The target is a type II toxin-antitoxin system toxin of the RelE/ParE family from Jiella, possibly just one domain of it: MDVVFLPRALADLGWFRRYYEQIFPDGALKARLQFEKTHQTLRDHPFAGRQAEENTREIVLGRTPFMFVYVVRNDRVEIIRVWDQRAGRSEDWP

The starting binder is an antibody Fv, with heavy-chain and light-chain variable domains: VH: EVQLVQSGAEVKKPGASVKVSCKASGFDDGIALFHWVRQRPGQGLEWIGWIDLEYRGKMFDPKFQGKARITVDASISTAYLELSRLRSDDTAVYYCSRLALLYWGQGTLVTVSS VL: AVVMTQTPLSLPVTLGQPASISCKSSQSLLDGDGNNFLNWFQQRPGQSPKRLIYLASKRDSGVPDRFSGSGSGTDFTLKISRVEAEDLGVYYCWQDFSGLLTFGQGTKLEIK

Co-folded model of the target and the binder:
Amino acid sequence: MDVVFLPRALADLGWFRRYYEQIFPDGALKARLQFEKTHQTLRDHPFAGRQAEENTREIVLGRTPFMFVYVVRNDRVEIIRVWDQRAGRSEDWP
Amino acid sequence: EVQLVQSGAEVKKPGASVKVSCKASGFDDGIALFHWVRQRPGQGLEWIGWIDLEYRGKMFDPKFQGKARITVDASISTAYLELSRLRSDDTAVYYCSRLALLYWGQGTLVTVSS
Amino acid sequence: AVVMTQTPLSLPVTLGQPASISCKSSQSLLDGDGNNFLNWFQQRPGQSPKRLIYLASKRDSGVPDRFSGSGSGTDFTLKISRVEAEDLGVYYCWQDFSGLLTFGQGTKLEIK
Repeated sequence: MDVVFLPRALADLGWFRRYYEQIFPDGALKARLQFEKTHQTLRDHPFAGRQAEENTREIVLGRTPFMFVYVVRNDRVEIIRVWDQRAGRSEDWP
Repeated sequence: EVQLVQSGAEVKKPGASVKVSCKASGFDDGIALFHWVRQRPGQGLEWIGWIDLEYRGKMFDPKFQGKARITVDASISTAYLELSRLRSDDTAVYYCSRLALLYWGQGTLVTVSS
Repeated sequence: AVVMTQTPLSLPVTLGQPASISCKSSQSLLDGDGNNFLNWFQQRPGQSPKRLIYLASKRDSGVPDRFSGSGSGTDFTLKISRVEAEDLGVYYCWQDFSGLLTFGQGTKLEIK
């Protein structure tokens, strides 16, 4: 099943890449590999994440504090947010 | 060795478009973002936006939304900035930057005059 | 958008003396982990910007120890303990907390 990032999730992803590039530049490759692994997991197993609010699902990115928030459609998985478990949800975040 | 090499200076007329390139080399494979920043003559820095090399996600400062396009060719580690409907106040040095603005290209002067 | 306000905009200095530049943000730049997403650039005439300080207080590799950053939340300071001729130029603060990067107006460091 195809996995796509919606525009808001692409912005979130870029923010977290800036976070790793600034905070943990040596760990940026490991973080990228966790994003790729989780993306592949959703291609193979769309329902792998736990069910959350409003028919969304959430899946943790390996050993990071980050997760994908996503919806399973008939023909694809749509990642709608990339979220930091520790910070909670922020209305100010794009 | 880390390098960002930009394309050469451009002279354009109002209403034209320009495309500036930035080739990256020597960066760790985990580094994904390219930033574009401009500096108009005698003025400060203005962030234009970023692009994710891998997933092609983008973010723009609102004043560049619809004015700037940012694209990437991952196979050659190159980002592009395209500006449309150029005006004289778009005359500036345009910089690419990576790794949380630690590394900077040499800048590309774009001059817009009639 | 997060507004970054630098003071002063022009700072005349005597070589060998200290210099101090203030940067204030319209919103807190402090995250839940205690990181302040405030950075400082130096730009010498005719050159690309050079990052000096990241995360409010951390010096980048190769930056002399006479440069120091401090502050938290909304109020930040860049200090030069003893100004040298190579330090002349324009200094910018900038933030990358809000997802949109914004810069201060710049502070020109120049000889009295």

The site centers on a helical stretch of the target running roughly from A11 to I23. Target R17, R18 and E21 make it highly charged, while W15, Y19 and I23 offer nonpolar surface, and R32 and E36 lie nearby. Heavy-chain CDR-H1 and CDR-H2 cover the area around target R17 and R32, and the light-chain loops meet the side bearing target W15, Y19, Q22 and I23.

Numbering is sequential along each chain and follows no antibody scheme. All structures and outcomes here are a model's predictions about the interface, not laboratory measurements. Each step makes one or more replacements in the running best and is judged against it.

## Step 1: heavy-chain E54R

Heavy-chain E54R is predicted to destabilize the complex severely. The original glutamate, in CDR-H2, forms salt bridges with target R17 and R32, although it also lies close to the negatively charged target E36. The variant cannot be placed on the target with confidence, so its contacts are unknown. An arginine could in principle pair with target E36, but losing the salt bridges and putting a positive charge between arginines probably costs much more.

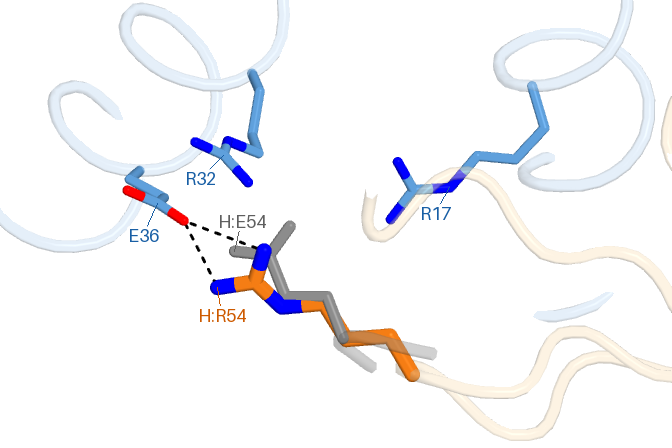
Heavy-chain E54R beside target R17, R32 and E36, with the old side chain in gray, the new one in orange and target residues in blue. These views use one predicted model apiece and draw its polar contacts as dashes; the text goes by what most predictions agree on, which may be fewer bonds.

## Step 2: heavy-chain D52S

The replacement heavy-chain D52S is predicted to destabilize the complex. This CDR-H2 aspartate rests against target R17 and forms a salt bridge with it, and with serine no reliable binding arrangement emerges. Serine can hydrogen bond but carries no charge, which suggests that target R17 needs more from its surroundings than a small polar group supplies.

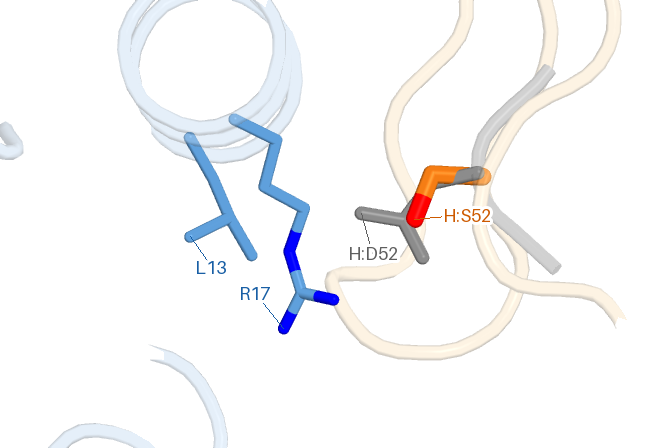
Heavy-chain D52S, overlaid on the earlier design's pose, with target L13 and R17.

## Step 3: heavy-chain W50I

With heavy-chain W50I, the prediction is a much less stable complex. The CDR-H2 tryptophan lies against target G14, whereas the isoleucine variant has no well-defined position on the target. A glycine leaves a shallow patch on a helix surface that a broad, flat ring can cover. Isoleucine is also hydrophobic, but it is probably too short and the wrong shape to do so.

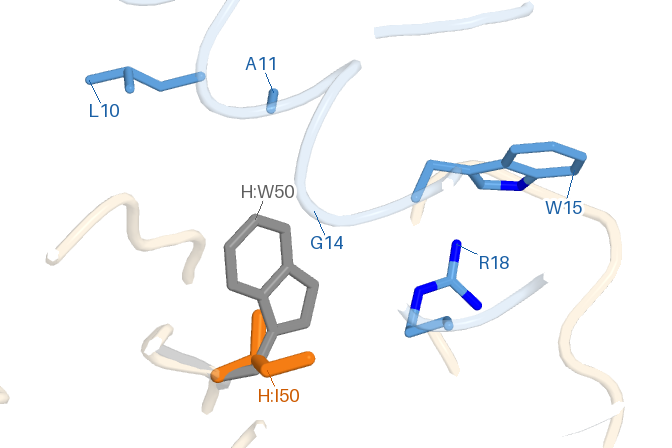
Heavy-chain W50I, superimposed on the earlier pose, near target L10, A11, G14, W15 and R18.

## Step 4: heavy-chain D52Q + light-chain D33N+L101D

Combining heavy-chain D52Q with light-chain D33N+L101D leaves predicted stability about the same. Heavy-chain Q52 gives up the salt bridge to target R17 and only grazes target F16. Light-chain position 33 stays peripheral, brushing target W15 instead of Y19 and R86. In CDR-L3, light-chain L101 sits against target R18, while the aspartate that replaces it forms a salt bridge with target R17.

The binder also shifts, and heavy-chain A32 loses its contacts with target R17 and E21. The new carboxylate may compensate for the lost one, though the replacements are not tested separately. None is carried forward.

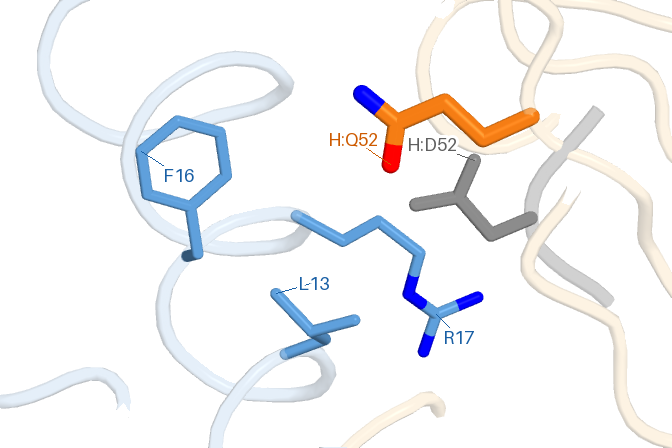
Heavy-chain D52Q with target L13, F16 and R17.

## Step 5: heavy-chain G57I

Heavy-chain G57I is predicted to destabilize the complex strongly. This CDR-H2 glycine makes only glancing contact with target L10, and the variant gives no trustworthy structure of the complex, so contacts alone do not explain the loss. A bulky, branched side chain may crowd the target helix, or the loop may need a backbone conformation that glycine adopts easily.

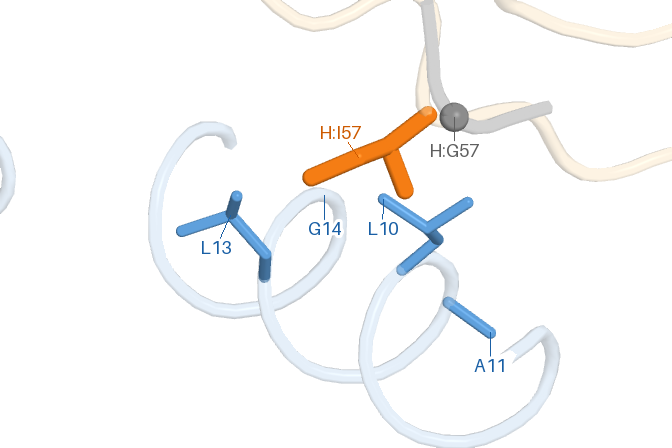
Heavy-chain G57I, placed on the earlier pose, next to target L10, A11, L13 and G14.

## Step 6: heavy-chain G30K+A32I+D52E

Together, heavy-chain G30K+A32I+D52E are predicted to destabilize the complex greatly. In CDR-H1, G30 skims target E21, A28, L29 and R32, while A32 touches target R17 and has a backbone hydrogen bond with target E21. Heavy-chain D52 pairs with target R17.

How the variant would dock is uncertain. Every replacement enlarges a residue close to the target, and the lysine adds positive charge near target R32. Crowding and repulsion are both plausible, but no single replacement can be blamed.

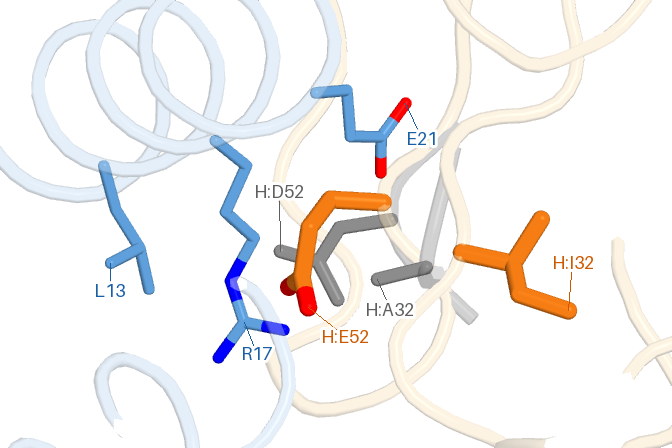
Heavy-chain A32I+D52E, overlaid on the earlier pose, with target L13, R17 and E21.

## Step 7: heavy-chain L33I+M59F + light-chain D96S

A large destabilization is predicted for heavy-chain L33I+M59F with light-chain D96S. Heavy-chain L33 nestles among target R17, R18 and E21, with a backbone hydrogen bond to the last. Heavy-chain M59 contacts target A11, and light-chain D96 has a backbone hydrogen bond with target R18.

The variant yields no dependable contacts to compare. Isoleucine branches closer to the backbone than leucine, phenylalanine is stiffer than methionine, and serine removes a charge near an arginine. Any of these could spoil the fit.

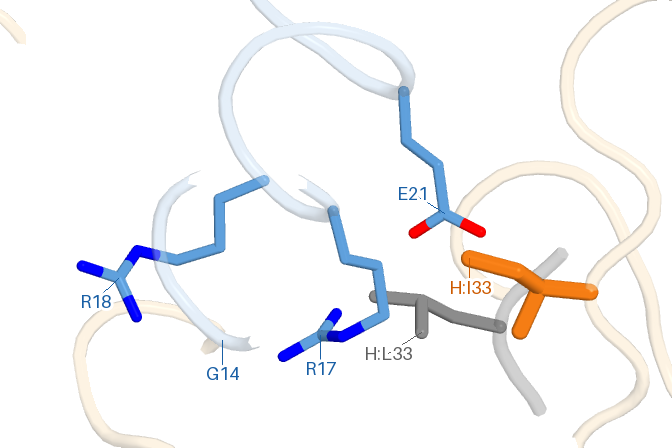
Heavy-chain L33I among target G14, R17, R18 and E21.

## Step 8: heavy-chain G30A

On its own, heavy-chain G30A is predicted to destabilize the complex. The glycine only lightly touches target E21, A28, L29 and R32, yet adding a methyl group leaves the binder's placement unresolved. As at heavy-chain G57, tight space or backbone geometry is a likelier cause than a lost contact. The starting design is still the running best.

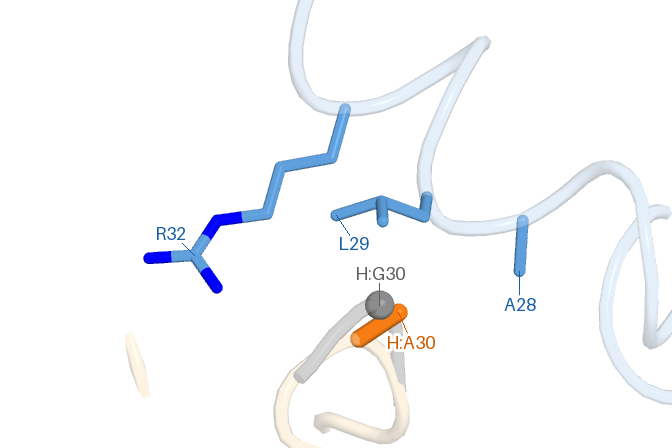
Heavy-chain G30A facing target A28, L29 and R32.

## Step 9: light-chain D31Y

Light-chain D31Y is predicted to stabilize the complex, and the variant becomes the running best. The aspartate in CDR-L1 scarcely reaches target Y19. The tyrosine lies against target W15, Y19 and W93 and hydrogen bonds to target D84, while neighboring light-chain D33 now also rests on target Y19.

Tyrosine seems well matched to this patch, offering a ring to the aromatic residues and a hydroxyl to the carboxylate. Removing a negative charge from the vicinity of target D84 may help too.

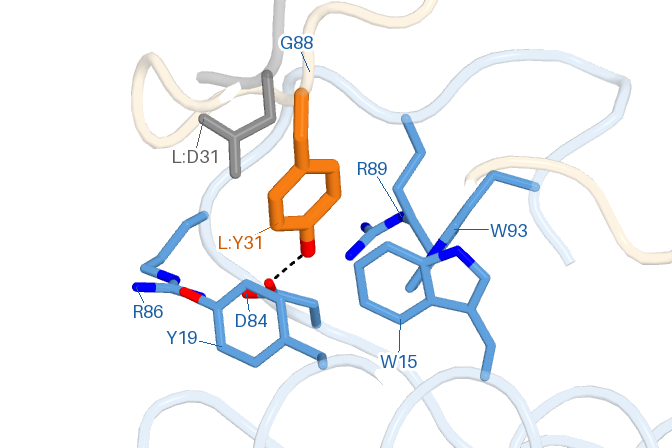
Light-chain D31Y with target W15, Y19, D84, R86 and W93.

## Step 10: light-chain F97Y

Light-chain F97Y makes no appreciable difference to predicted stability and is not kept. Either residue at this CDR-L3 position has a backbone hydrogen bond with target W15, so the extra hydroxyl appears to add little. Light-chain Y31 gains packing against target D84, without an overall benefit.

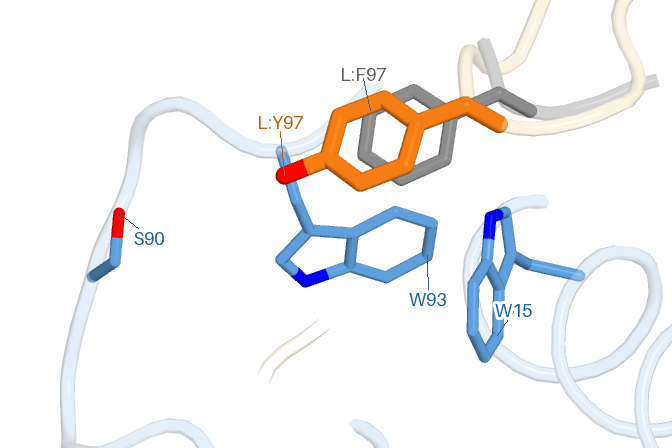
Light-chain F97Y near target W15, S90 and W93.

## Step 11: heavy-chain Y55N + light-chain Q27T+Y31N

Heavy-chain Y55N with light-chain Q27T+Y31N is predicted to destabilize the complex sharply. In the running best, heavy-chain Y55 fits against target F5, L13, R17 and H39, and light-chain Y31 engages the aromatic patch and target D84. Light-chain Q27 has no consistent contact.

No convincing docked structure is found for the variant. Asparagine cannot cover the surface that a tyrosine ring does, so the lost rings are the likeliest cause, although their separate effects are unknown.

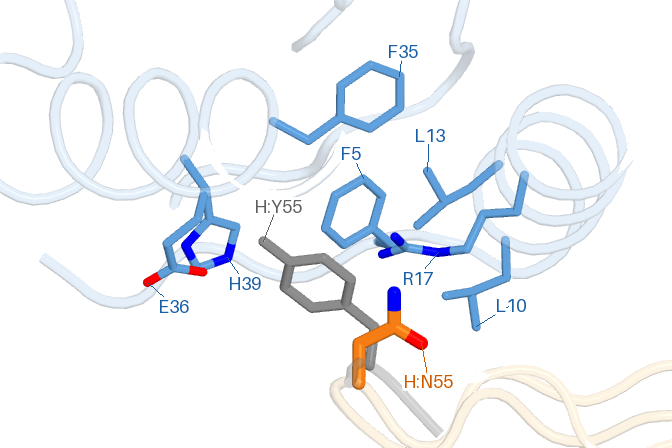
Heavy-chain Y55N, superimposed on the earlier pose, with target F5, L13, R17, F35, E36 and H39.

## Step 12: light-chain G32V

Light-chain G32V is predicted to stabilize the complex greatly and joins D31Y in the running best. The CDR-L1 glycine makes no lasting contact, whereas valine reaches R86 and A87 in a target loop. Its compact nonpolar side chain probably suits the alanine and the hydrocarbon part of the arginine, extending the interface.

Elsewhere, a backbone hydrogen bond with target E21 passes from heavy-chain A32 to heavy-chain A100. Light-chain F37 gains contact with target Q22, and heavy-chain Y55 loses its packing against target R17.

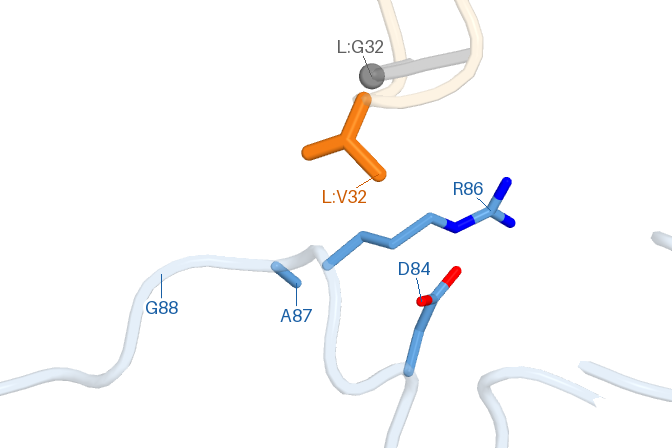
Light-chain G32V beside target D84, R86, A87 and G88.

## Step 13: light-chain Y31D

Restoring the original residue with light-chain Y31D is predicted to destabilize the complex. The packing against target W15, Y19 and D84 disappears along with the hydrogen bond to D84, leaving only a faint contact with Y19. Light-chain D33 and F37 also stop packing against target Y19.

Heavy-chain A32 and L33 regain backbone hydrogen bonds with target E21, apparently without making up the loss. The tyrosine therefore seems to contribute even with light-chain V32 beside it, and it stays.

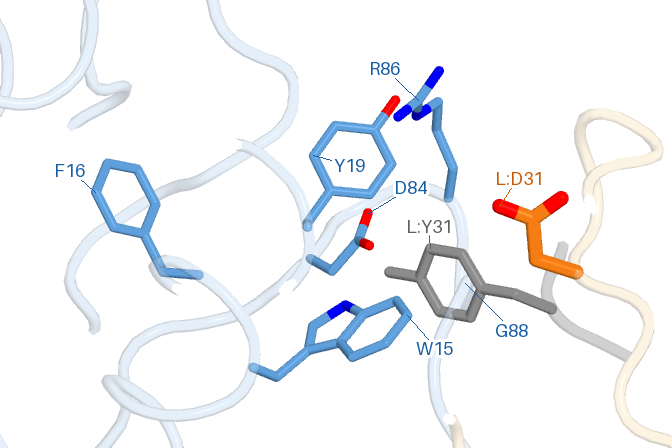
Light-chain Y31D with target W15, F16, Y19, D84 and R86.

## Step 14: heavy-chain D29L+I31L+E54D

Heavy-chain D29L+I31L+E54D is predicted to leave the complex about as stable as before, and the running best is unchanged. Heavy-chain L29 keeps the backbone hydrogen bond with target R32. Heavy-chain L31 still touches target E21 and adds its own backbone hydrogen bond with target R32.

The shorter heavy-chain D54 retains the salt bridges to target R17 and R32 and avoids the like charge of target E36, but no longer packs against R32 or E36. Gains and losses may cancel. Read alongside step 1, this suggests that charge matters more than length at this position.

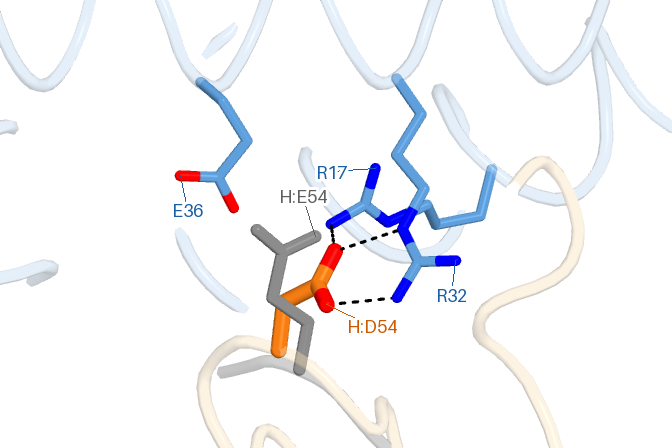
Heavy-chain E54D with target R17, R32 and E36.

## Step 15: heavy-chain A100S + light-chain D96N+F97Y

Heavy-chain A100S with light-chain D96N+F97Y is predicted to stabilize the complex, and all three enter the running best. In CDR-H3, serine keeps alanine's contacts with target E21 and Q22 and adds a side-chain hydrogen bond to E21. Light-chain N96 preserves the hydrogen bond that aspartate now makes to target Q22 and gains a backbone hydrogen bond with target R18. At light-chain position 97, the backbone hydrogen bond moves from target W15 to R18.

Farther away, heavy-chain Y55 gains hydrogen bonds to target E36 and H39, while some packing is lost at heavy-chain I31, L33 and E54. Light-chain F97Y alone is neutral in step 10, which points toward the other replacements or a joint effect, but neither of those is isolated.

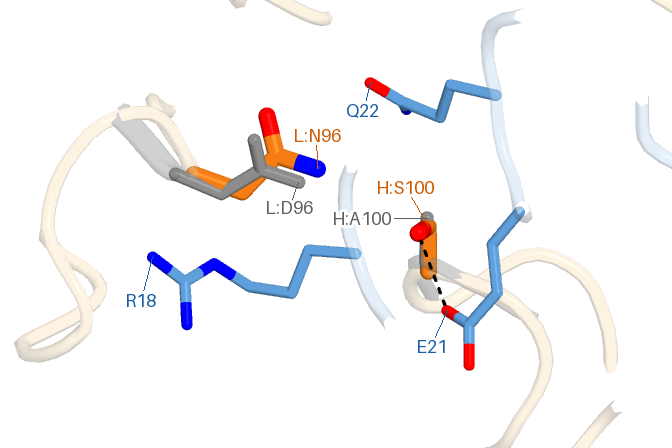
Heavy-chain A100S and light-chain D96N around target R18, E21 and Q22.

## Step 16: light-chain Y31M

Light-chain Y31M is predicted to destabilize the complex severely and is discarded. The tyrosine packs against target W15, Y19 and D84 and hydrogen bonds to W15 and D84. Methionine retains only the packing against W15. Hydrogen bonds from light-chain D33 to target Y19 and from heavy-chain Y55 to target E36 and H39 are lost as well. Hydrophobic bulk alone appears to be a poor substitute for a ring carrying a hydroxyl.

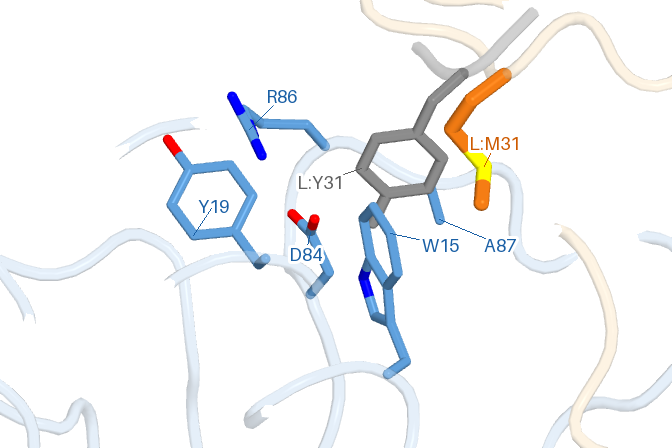
Light-chain Y31M near target W15, Y19, D84, R86 and A87.

## The resulting design and the target's preferences

The best design overall comes from step 15 and carries heavy-chain A100S with light-chain D31Y+G32V+D96N+F97Y. Its interface is modelled with confidence, and the complex is predicted to be far more stable than at the start.

Its sequence is: VH: EVQLVQSGAEVKKPGASVKVSCKASGFDDGIALFHWVRQRPGQGLEWIGWIDLEYRGKMFDPKFQGKARITVDASISTAYLELSRLRSDDTAVYYCSRLSLLYWGQGTLVTVSS VL: AVVMTQTPLSLPVTLGQPASISCKSSQSLLYVDGNNFLNWFQQRPGQSPKRLIYLASKRDSGVPDRFSGSGSGTDFTLKISRVEAEDLGVYYCWQNYSGLLTFGQGTKLEIK

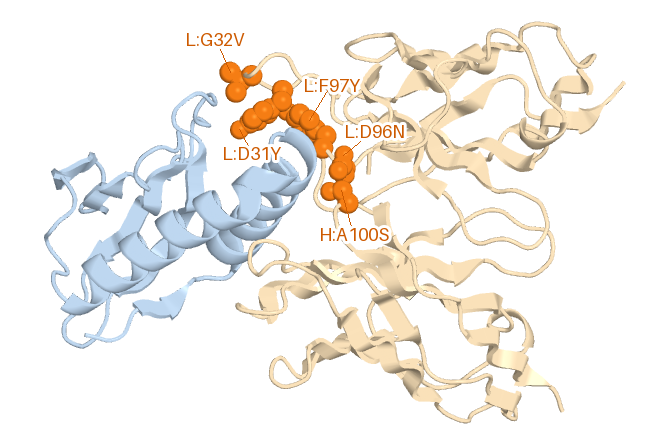
The whole final complex, with the target in pale blue, the binder in pale orange and side chains that differ from the start as orange spheres.

The predictions most clearly favor a CDR-L1 that covers more of the target. Light-chain position 31 does best with tyrosine facing target W15, Y19 and D84, where aspartate and methionine both fall short. At light-chain position 32, valine reaches the target loop at R86 and is much preferred to glycine. Small polar residues at heavy-chain 100 and light-chain 96 hydrogen bond to target E21 and Q22, though their benefit is seen only as a set with light-chain Y97.

On the heavy-chain side, the predictions favor acidic residues facing target R17 and R32, supplied here by D52 and E54. They also favor the broad ring of heavy-chain W50 over target G14 and, less certainly, heavy-chain Y55 against target F5, L13 and H39. They argue against a positive charge at heavy-chain 54, against removing an acidic partner of target R17 without supplying another, and against enlarging heavy-chain G30 or G57, however slight the contacts of those glycines look.